Researcher: The target is the periplasmic mercury ion-binding protein from Pseudomonadota.

Target sequence: MKNLILIMSMFISFGVTAAEKTVTLDVPGMFCPTCPITVKKSLINVDGVKDVKVSLKDKTAIVTYEDEAADVEDLTFATENSGYPSTVRK

Starting nanobody, numbered sequentially along the chain: QVQLQESGGGLVQAGGSLRLTCALSERISSLNRMGWFRQPPGKEREFVASLRVKNGITHYTDSVKGRFTISRDNAENTLYLQMNSLKTEDTAVYYCAAADSSQGPREEYYDYWGQGTQVTVSS

Structure prediction before any mutation:
Amino acid sequence: MKNLILIMSMFISFGVTAAEKTVTLDVPGMFCPTCPITVKKSLINVDGVKDVKVSLKDKTAIVTYEDEAADVEDLTFATENSGYPSTVRK
Amino acid sequence: QVQLQESGGGLVQAGGSLRLTCALSERISSLNRMGWFRQPPGKEREFVASLRVKNGITHYTDSVKGRFTISRDNAENTLYLQMNSLKTEDTAVYYCAAADSSQGPREEYYDYWGQGTQVTVSS
């Protein structure tokens, strides 16, 4: 009983290491109050994206995504397709 | 080196459906991205749809979302564009395109192009 619980705890700990990544995109074309809405929509609709935080002030989008489902090219494609070209911040 | 040939174009009534086919001379698995573009009469060629080969992620221009579907058949070495609920503004020459590297929706990112197939949507 105790050993099985410890083994399950260890497996749960290893299973929580999901392949999520966070990246910041520079989106210099966001000049309008509604621009962040369009940018956020374009990114959240990409399969594997979990969260998007857009800042009009900083002209950035911070994107959290599943690394196995998507990569940064899928994100920059999405923003450019919506009229807002972006680049990955190093 | 990669040759692309479109087929399946033609005349169709508004509200109708059409499926475009693109045959490739190389295996789809050797490419990074596949796409469809179109050139309406008197306008520049514009992005329609893309498919990322490694993960299957698709993108569409807003005017075709929910009506067009890009897909592939690796065994037949073929890319498709299923076009439903066609409108007169969908009238264009449609081009299949492919890229060795994946960057974005702009046509300069695509390395290989077909000769195009005419789609005409009548009212």
């Amino acid at each position: 009983m105790k050993n099985l619980i410890l083994i399950m705890s260890m497996f749960i700990s290893f299973g929580v290491t999901a392949a999520e990544k966070t990246v910041t995109l520079d989106v210099p074309g966001m000049f309008c109050p509604t621009c962040p809405i369009t940018v956020k929509k374009s990114l959240i609709n990409v399969d594997g994206v979990k969260d998007v935080k857009v800042s009009l002030k900083d002209k950035t989008a911070i994107v959290t995504y599943e690394d196995e489902a998507a990569d940064v090219e899928d994100l920059t494609f999405a923003t450019e397709n919506s009229g807002y070209p972006s680049t990955v911040r190093k | 080196q990669v040759q692309l040939q479109e087929s399946g174009g033609g005349l169709v009534q508004a509200g109708g459906s059409l499926r475009l086919t693109c045959a490739l001379s190389e295996r789809i698995s050797s490419l990074n991205r596949m796409g469809w573009f179109r050139q309406p009469p008197g306008k520049e060629r514009e992005f329609v749809a893309s498919l990322r080969v490694k993960n299957g992620i698709t993108h569409y221009t807003d005017s075709v979302k929910g009506r067009f579907t890009i897909s592939r058949d690796n065994a037949e070495n073929t890319l498709y564009l299923q076009m439903n609920s066609l409108k007169t503004e969908d009238t264009a020459v449609y081009y299949c395109a492919a890229a060795d590297s994946s960057q974005g929706p702009r046509e300069e990112y695509y390395d290989y192009w077909g000769q195009g197939t005419q789609v005409t949507v009548s009212s």

All structures and effects of substitutions here are computed predictions, not measurements.

Does S102G raise predicted binding?

Modeller: It does. Ser102 in CDR3 only grazes the target's Glu73, and glycine makes no lasting contact. However, the binder's neighbouring Gln103 now hydrogen-bonds to Glu73 and rests against it, perhaps because glycine lets the loop adjust. This candidate becomes the parent sequence.

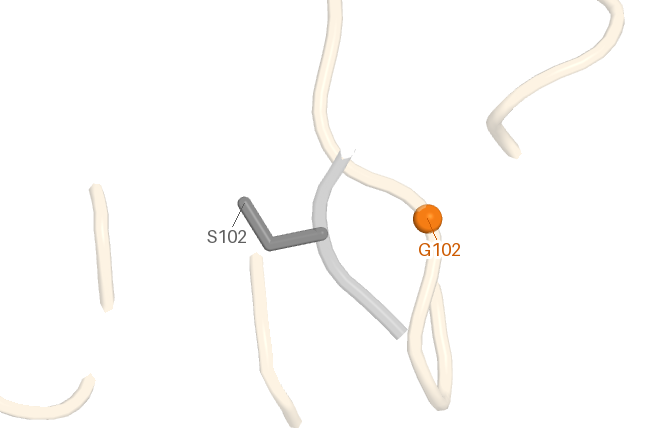
S102G, with no target residue near enough to draw; close-ups show old side chains in gray, new ones in orange and target residues in blue. Dashes in these pictures mark polar contacts in a single prediction; the text follows the consensus of the predictions, so the two can differ.

Researcher: Does N55R help or hurt?

Modeller: It hurts the prediction badly. Asn55 in CDR2 hydrogen-bonds to the target's Asp74. Arginine might seem suited to an acidic partner, but it is much longer, and the candidate has no reliable placement on the target.

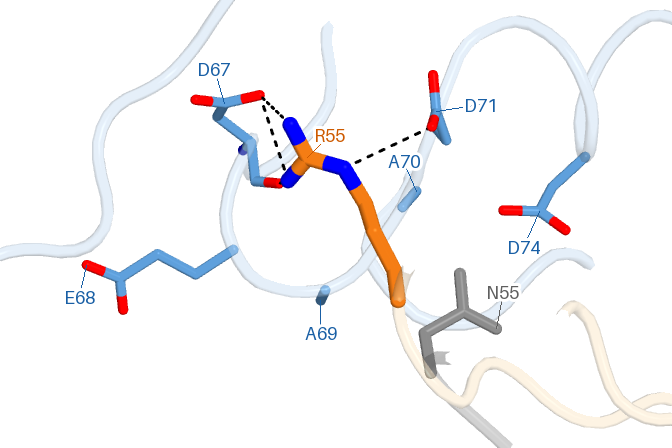
N55R with target residues Asp67 to Asp71 and Asp74.

Researcher: Does K54N show enhanced predicted affinity over the parent sequence?

Modeller: No, greatly diminished. Lys54 in CDR2 forms a salt bridge with Asp71 in a target loop. With short, neutral asparagine the binding arrangement becomes uncertain, suggesting that lysine's charge or reach matters.

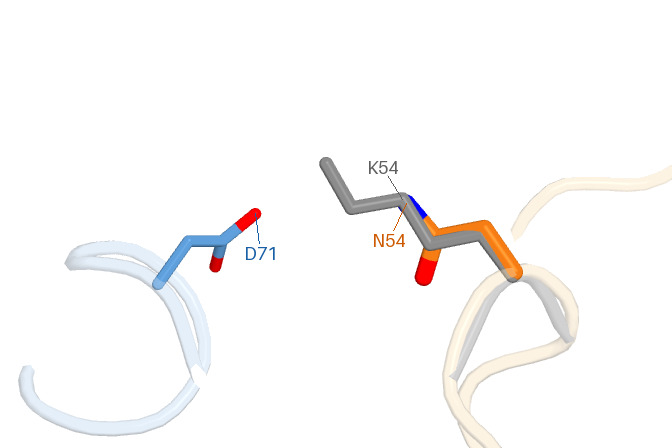
K54N laid onto the parent's pose, with target Asp71.

Researcher: Is Y109H predicted to raise binding?

Modeller: No, it lowers it sharply. Tyr109 in CDR3 lies against the target's helical Glu80 and hydrogen-bonds to it. Histidine can also donate a hydrogen bond, but may be too short here. No dependable complex emerges.

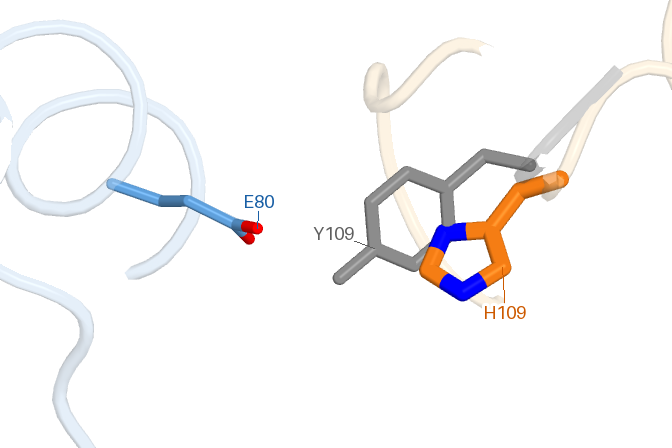
Y109H laid onto the parent's pose, with target Glu80.

Researcher: Is P105Y a help or a hindrance?

Modeller: A major hindrance, as modelled. Pro105 in CDR3 nestles against the target's Phe77, Glu80 and Asn81. Tyrosine leaves the docking unresolved, possibly because it adds bulk and removes proline's restraint on the backbone.

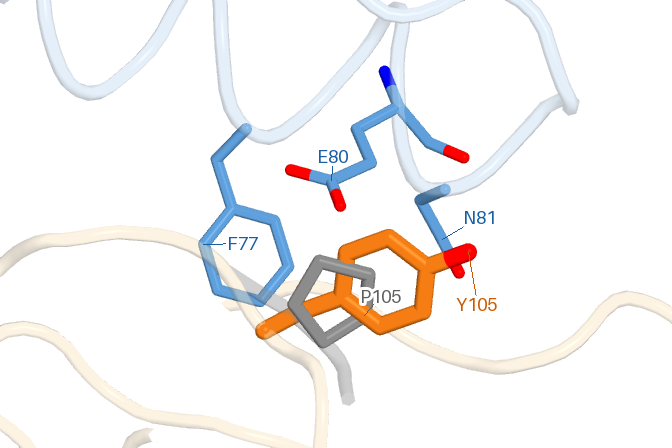
P105Y laid onto the parent's pose, with target Phe77, Glu80 and Asn81.

Researcher: Is affinity expected to improve with Q103A?

Modeller: Yes, it is. Alanine gives up this CDR3 position's hydrogen bond to target Glu73 but still touches it. In CDR1, Asn32 gains a hydrogen bond to Glu73 and Arg33 a salt bridge, so the smaller side chain may give them access. Q103A joins the parent sequence.

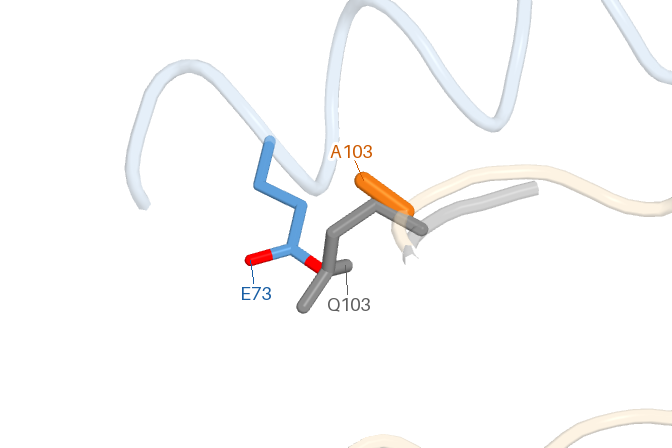
Q103A with target Glu73.

Researcher: On that background, does N55R raise predicted binding?

Modeller: It doesn't; binding falls steeply. Asparagine's hydrogen bond to target Asp74 is given up, and again no trustworthy pose takes its place.

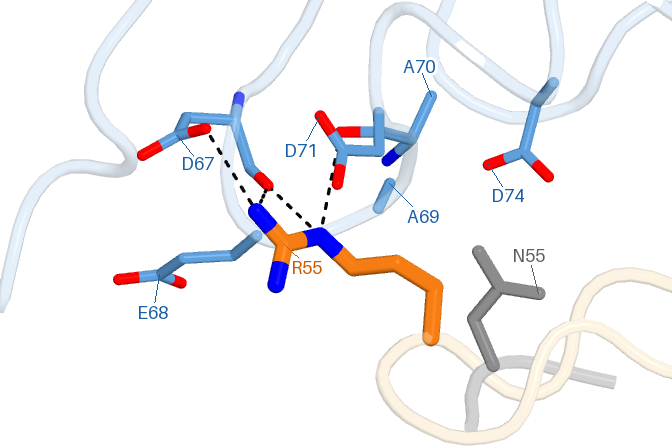
N55R in the Q103A background, with target Asp67 to Asp71 and Asp74.

Researcher: Does S50A help or hurt?

Modeller: It helps, by prediction. Both serine and alanine at this CDR2 position sit against the target's Phe77. The contacts don't show why alanine does better, though a methyl group plausibly suits an aromatic ring better than a hydroxyl that prefers a polar partner. The substitution is kept.

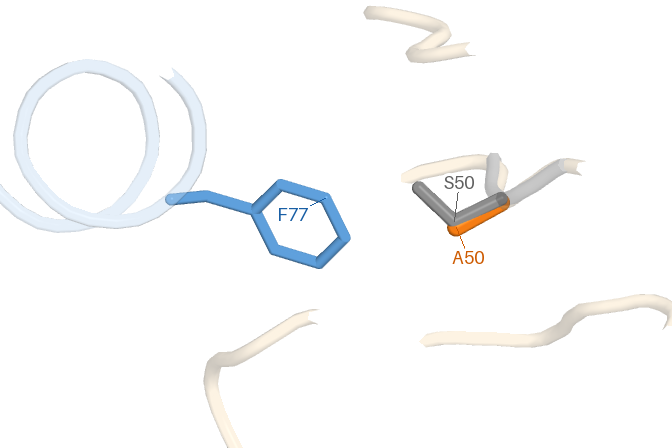
S50A with target Phe77.

Researcher: With Ala50 in place, does N55R enhance predicted affinity?

Modeller: No, it is much diminished. The parent sequence holds target Asp74 through Asn55, whereas the arginine candidate cannot be positioned with confidence.

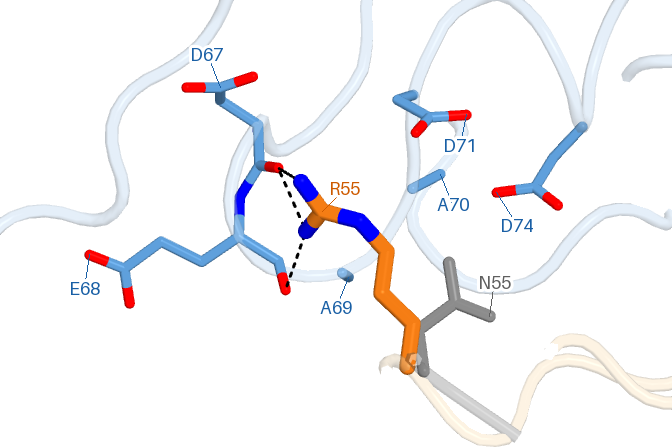
N55R in the S50A background, with target Asp67 to Asp71 and Asp74.

Researcher: Does I57M strengthen modelled binding?

Modeller: No, it weakens it. Ile57 in CDR2 touches the target's Val46, Ala70 and Asp74. Methionine keeps all three and also reaches Asp47, so more contact need not be better. The stiffer, branched isoleucine may simply fit more snugly.

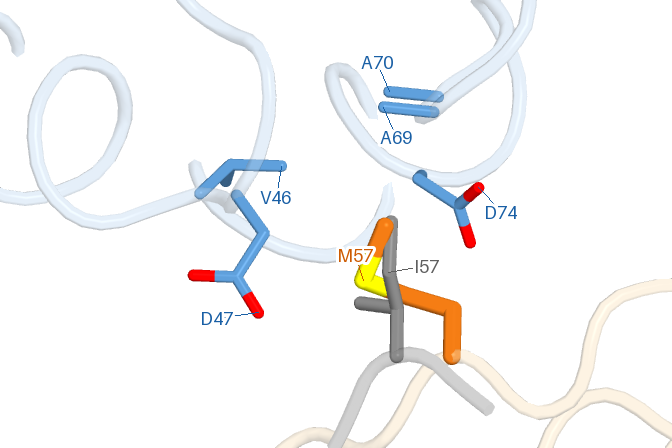
I57M with target Val46, Asp47, Ala69, Ala70 and Asp74.

Researcher: What about N32D, help or harm?

Modeller: Neither; predicted binding is about the same. In place of Asn32's hydrogen bond, aspartate puts a negative charge near the target's negative Glu73. The binder's Arg33 loses its salt bridge to Glu73, and Arg52 and Ala103 stop packing against it. These losses look unfavourable, and the contacts don't explain the level outcome. Asn32 stays.

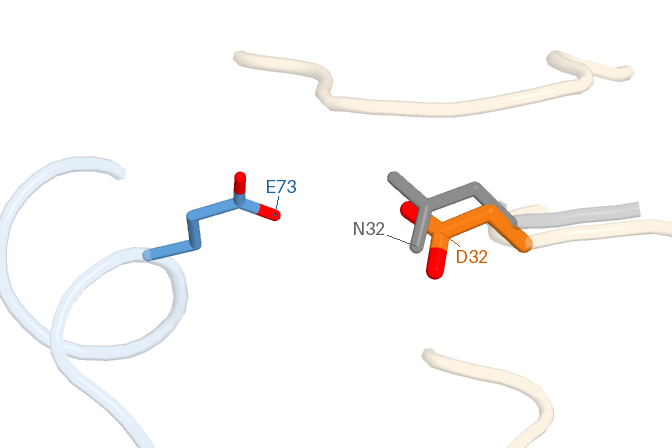
N32D with target Glu73.

Researcher: Does R33A show enhanced predicted affinity?

Modeller: Yes, enhanced. Arg33 forms salt bridges with the target's Glu73 and Asp74 and leans on Phe77, while alanine makes no steady contact. In CDR2, however, Arg52 and His59 now pack against Asp74, and His59 hydrogen-bonds to it. His59 loses its contact with target Ala78, and Ala103 its contact with Glu73. Removing the long arginine may let CDR2 settle around Asp74. R33A is carried forward.

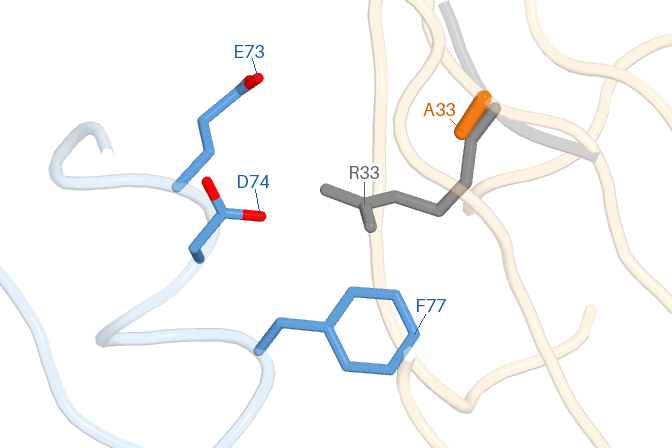
R33A with target Glu73, Asp74 and Phe77.

Researcher: With Ala33 in the parent sequence, does N55R raise predicted binding?

Modeller: It doesn't; binding is roughly flat. Arg55 trades the hydrogen bond to target Asp74 for salt bridges with Asp67 and Asp71, a hydrogen bond to Asp67's backbone, and contact with Ala69 and Ala70. The binder's Arg52 stops packing against Glu73.

Only R33A separates this candidate from the previous N55R one, so the tolerance depends on position 33. Perhaps His59's new hold on Asp74 makes Asn55 less essential. With no net gain, Asn55 stays.

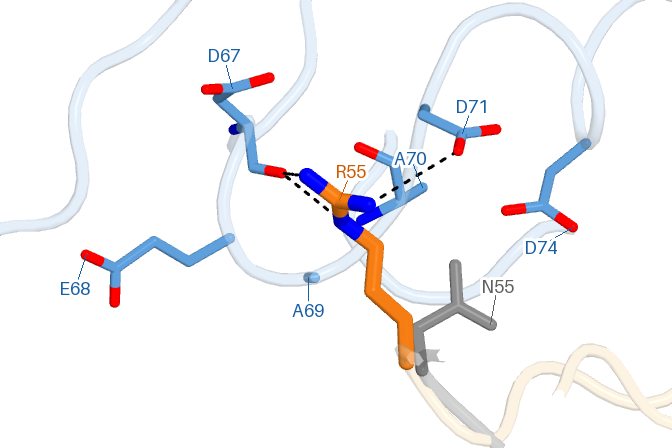
N55R in the R33A background, with target Asp67 to Asp71 and Asp74.

Researcher: Does G104F help or hurt?

Modeller: It hurts severely in the prediction. Gly104 in CDR3 just brushes the target's Phe77. Phenylalanine could in principle stack with that ring, but no credible pose results. The loop may lack room for it or need glycine's backbone freedom.

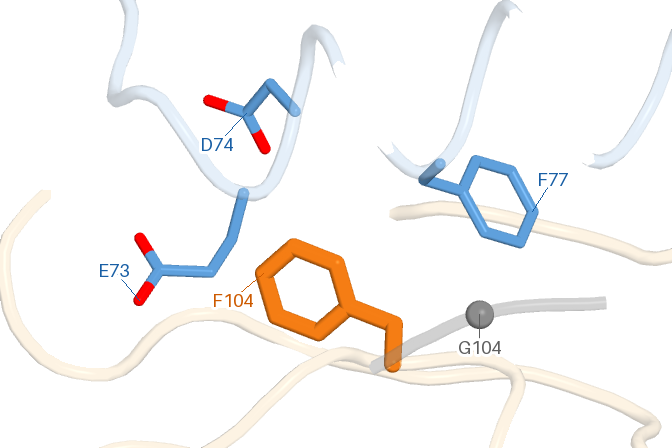
G104F with target Glu73, Asp74 and Phe77.

Researcher: Is P105F expected to bind more tightly than the parent sequence?

Modeller: No, far more weakly. Proline's fit against the target's Phe77, Glu80 and Asn81 gives way to an ill-defined complex. Phenylalanine fares like tyrosine, which points to bulk or lost rigidity rather than tyrosine's hydroxyl.

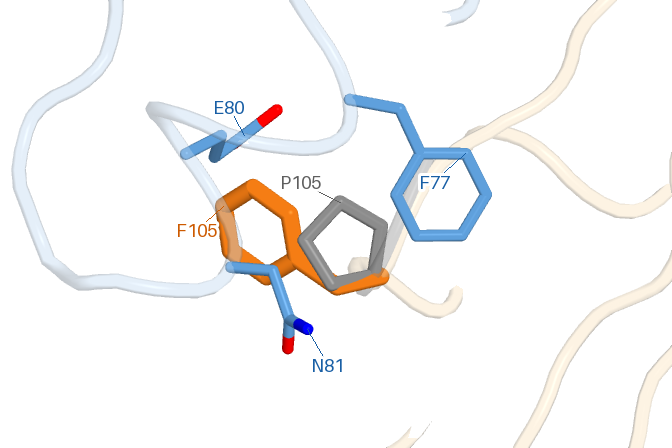
P105F laid onto the parent's pose, with target Phe77, Glu80 and Asn81.

Researcher: Does G104P raise computed binding?

Modeller: No, it lowers it greatly. Replacing the glycine beside target Phe77 again leaves the placement in doubt. Since both a compact, rigid residue and a large aromatic one fare poorly, the loop may need a shape or close approach that glycine allows.

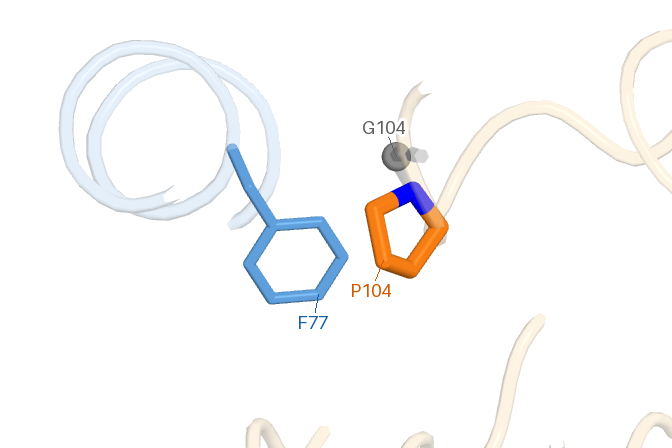
G104P with target Phe77.

Researcher: Does N32Q help or hurt?

Modeller: It hurts predicted binding. Glutamine carries the same amide one carbon farther out, yet it loses the hydrogen bond to target Glu73 and finds no stable partner. The binder's Arg52 also stops packing against Glu73. Aspartate lost these contacts too without a clear cost, so length may matter more than the bond itself.

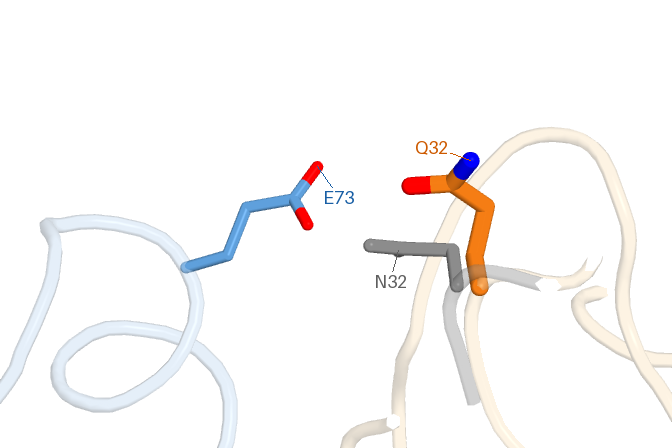
N32Q with target Glu73.

Researcher: Which design is best overall?

Modeller: The one carrying R33A/S50A/S102G/Q103A. Its modelled interface is confident, and it is predicted to bind far better than the starting nanobody.

Final sequence: QVQLQESGGGLVQAGGSLRLTCALSERISSLNAMGWFRQPPGKEREFVAALRVKNGITHYTDSVKGRFTISRDNAENTLYLQMNSLKTEDTAVYYCAAADSGAGPREEYYDYWGQGTQVTVSS

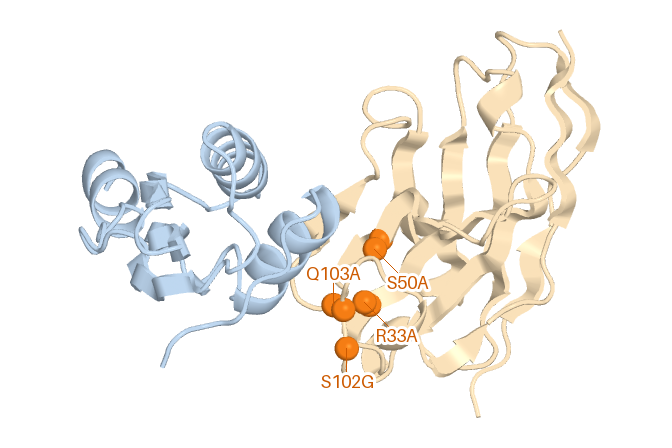
The whole final complex, with the target in pale blue, the binder in pale orange and side chains that differ from the start as orange spheres.

Researcher: What does this target want from a binder?

Modeller: The predictions favor close, largely nonpolar packing around the target's Phe77, with positive charges and hydrogen-bond donors for the acidic residues on either side. The binder's Phe47, Ala50, His59, Ala103 and Pro105 surround that ring.

On one side, Arg52 pairs with the target's Asp71, Glu73 and Asp74, and Lys54 with Asp71. Asn32 hydrogen-bonds to Glu73, Asn55 and His59 do so to Asp74, and Ile57 covers Val46 and Ala70. On the other side, the binder's Arg106 and Tyr109 hold target Glu80, while the backbone of framework Tyr60 hydrogen-bonds to Asn81. Phe47, Arg52, His59, Tyr60 and Arg106 are never varied, so their importance is inferred from contacts alone.

The predictions also favor small side chains at binder positions 33, 50, 102 and 103, and keeping Lys54, Ile57, Gly104, Pro105 and Tyr109. They argue against aromatic residues at 104 or 105, proline at 104, glutamine at 32, and arginine at 55 while Arg33 is present. Although the site is acidic, an extra salt bridge does not by itself improve predicted binding.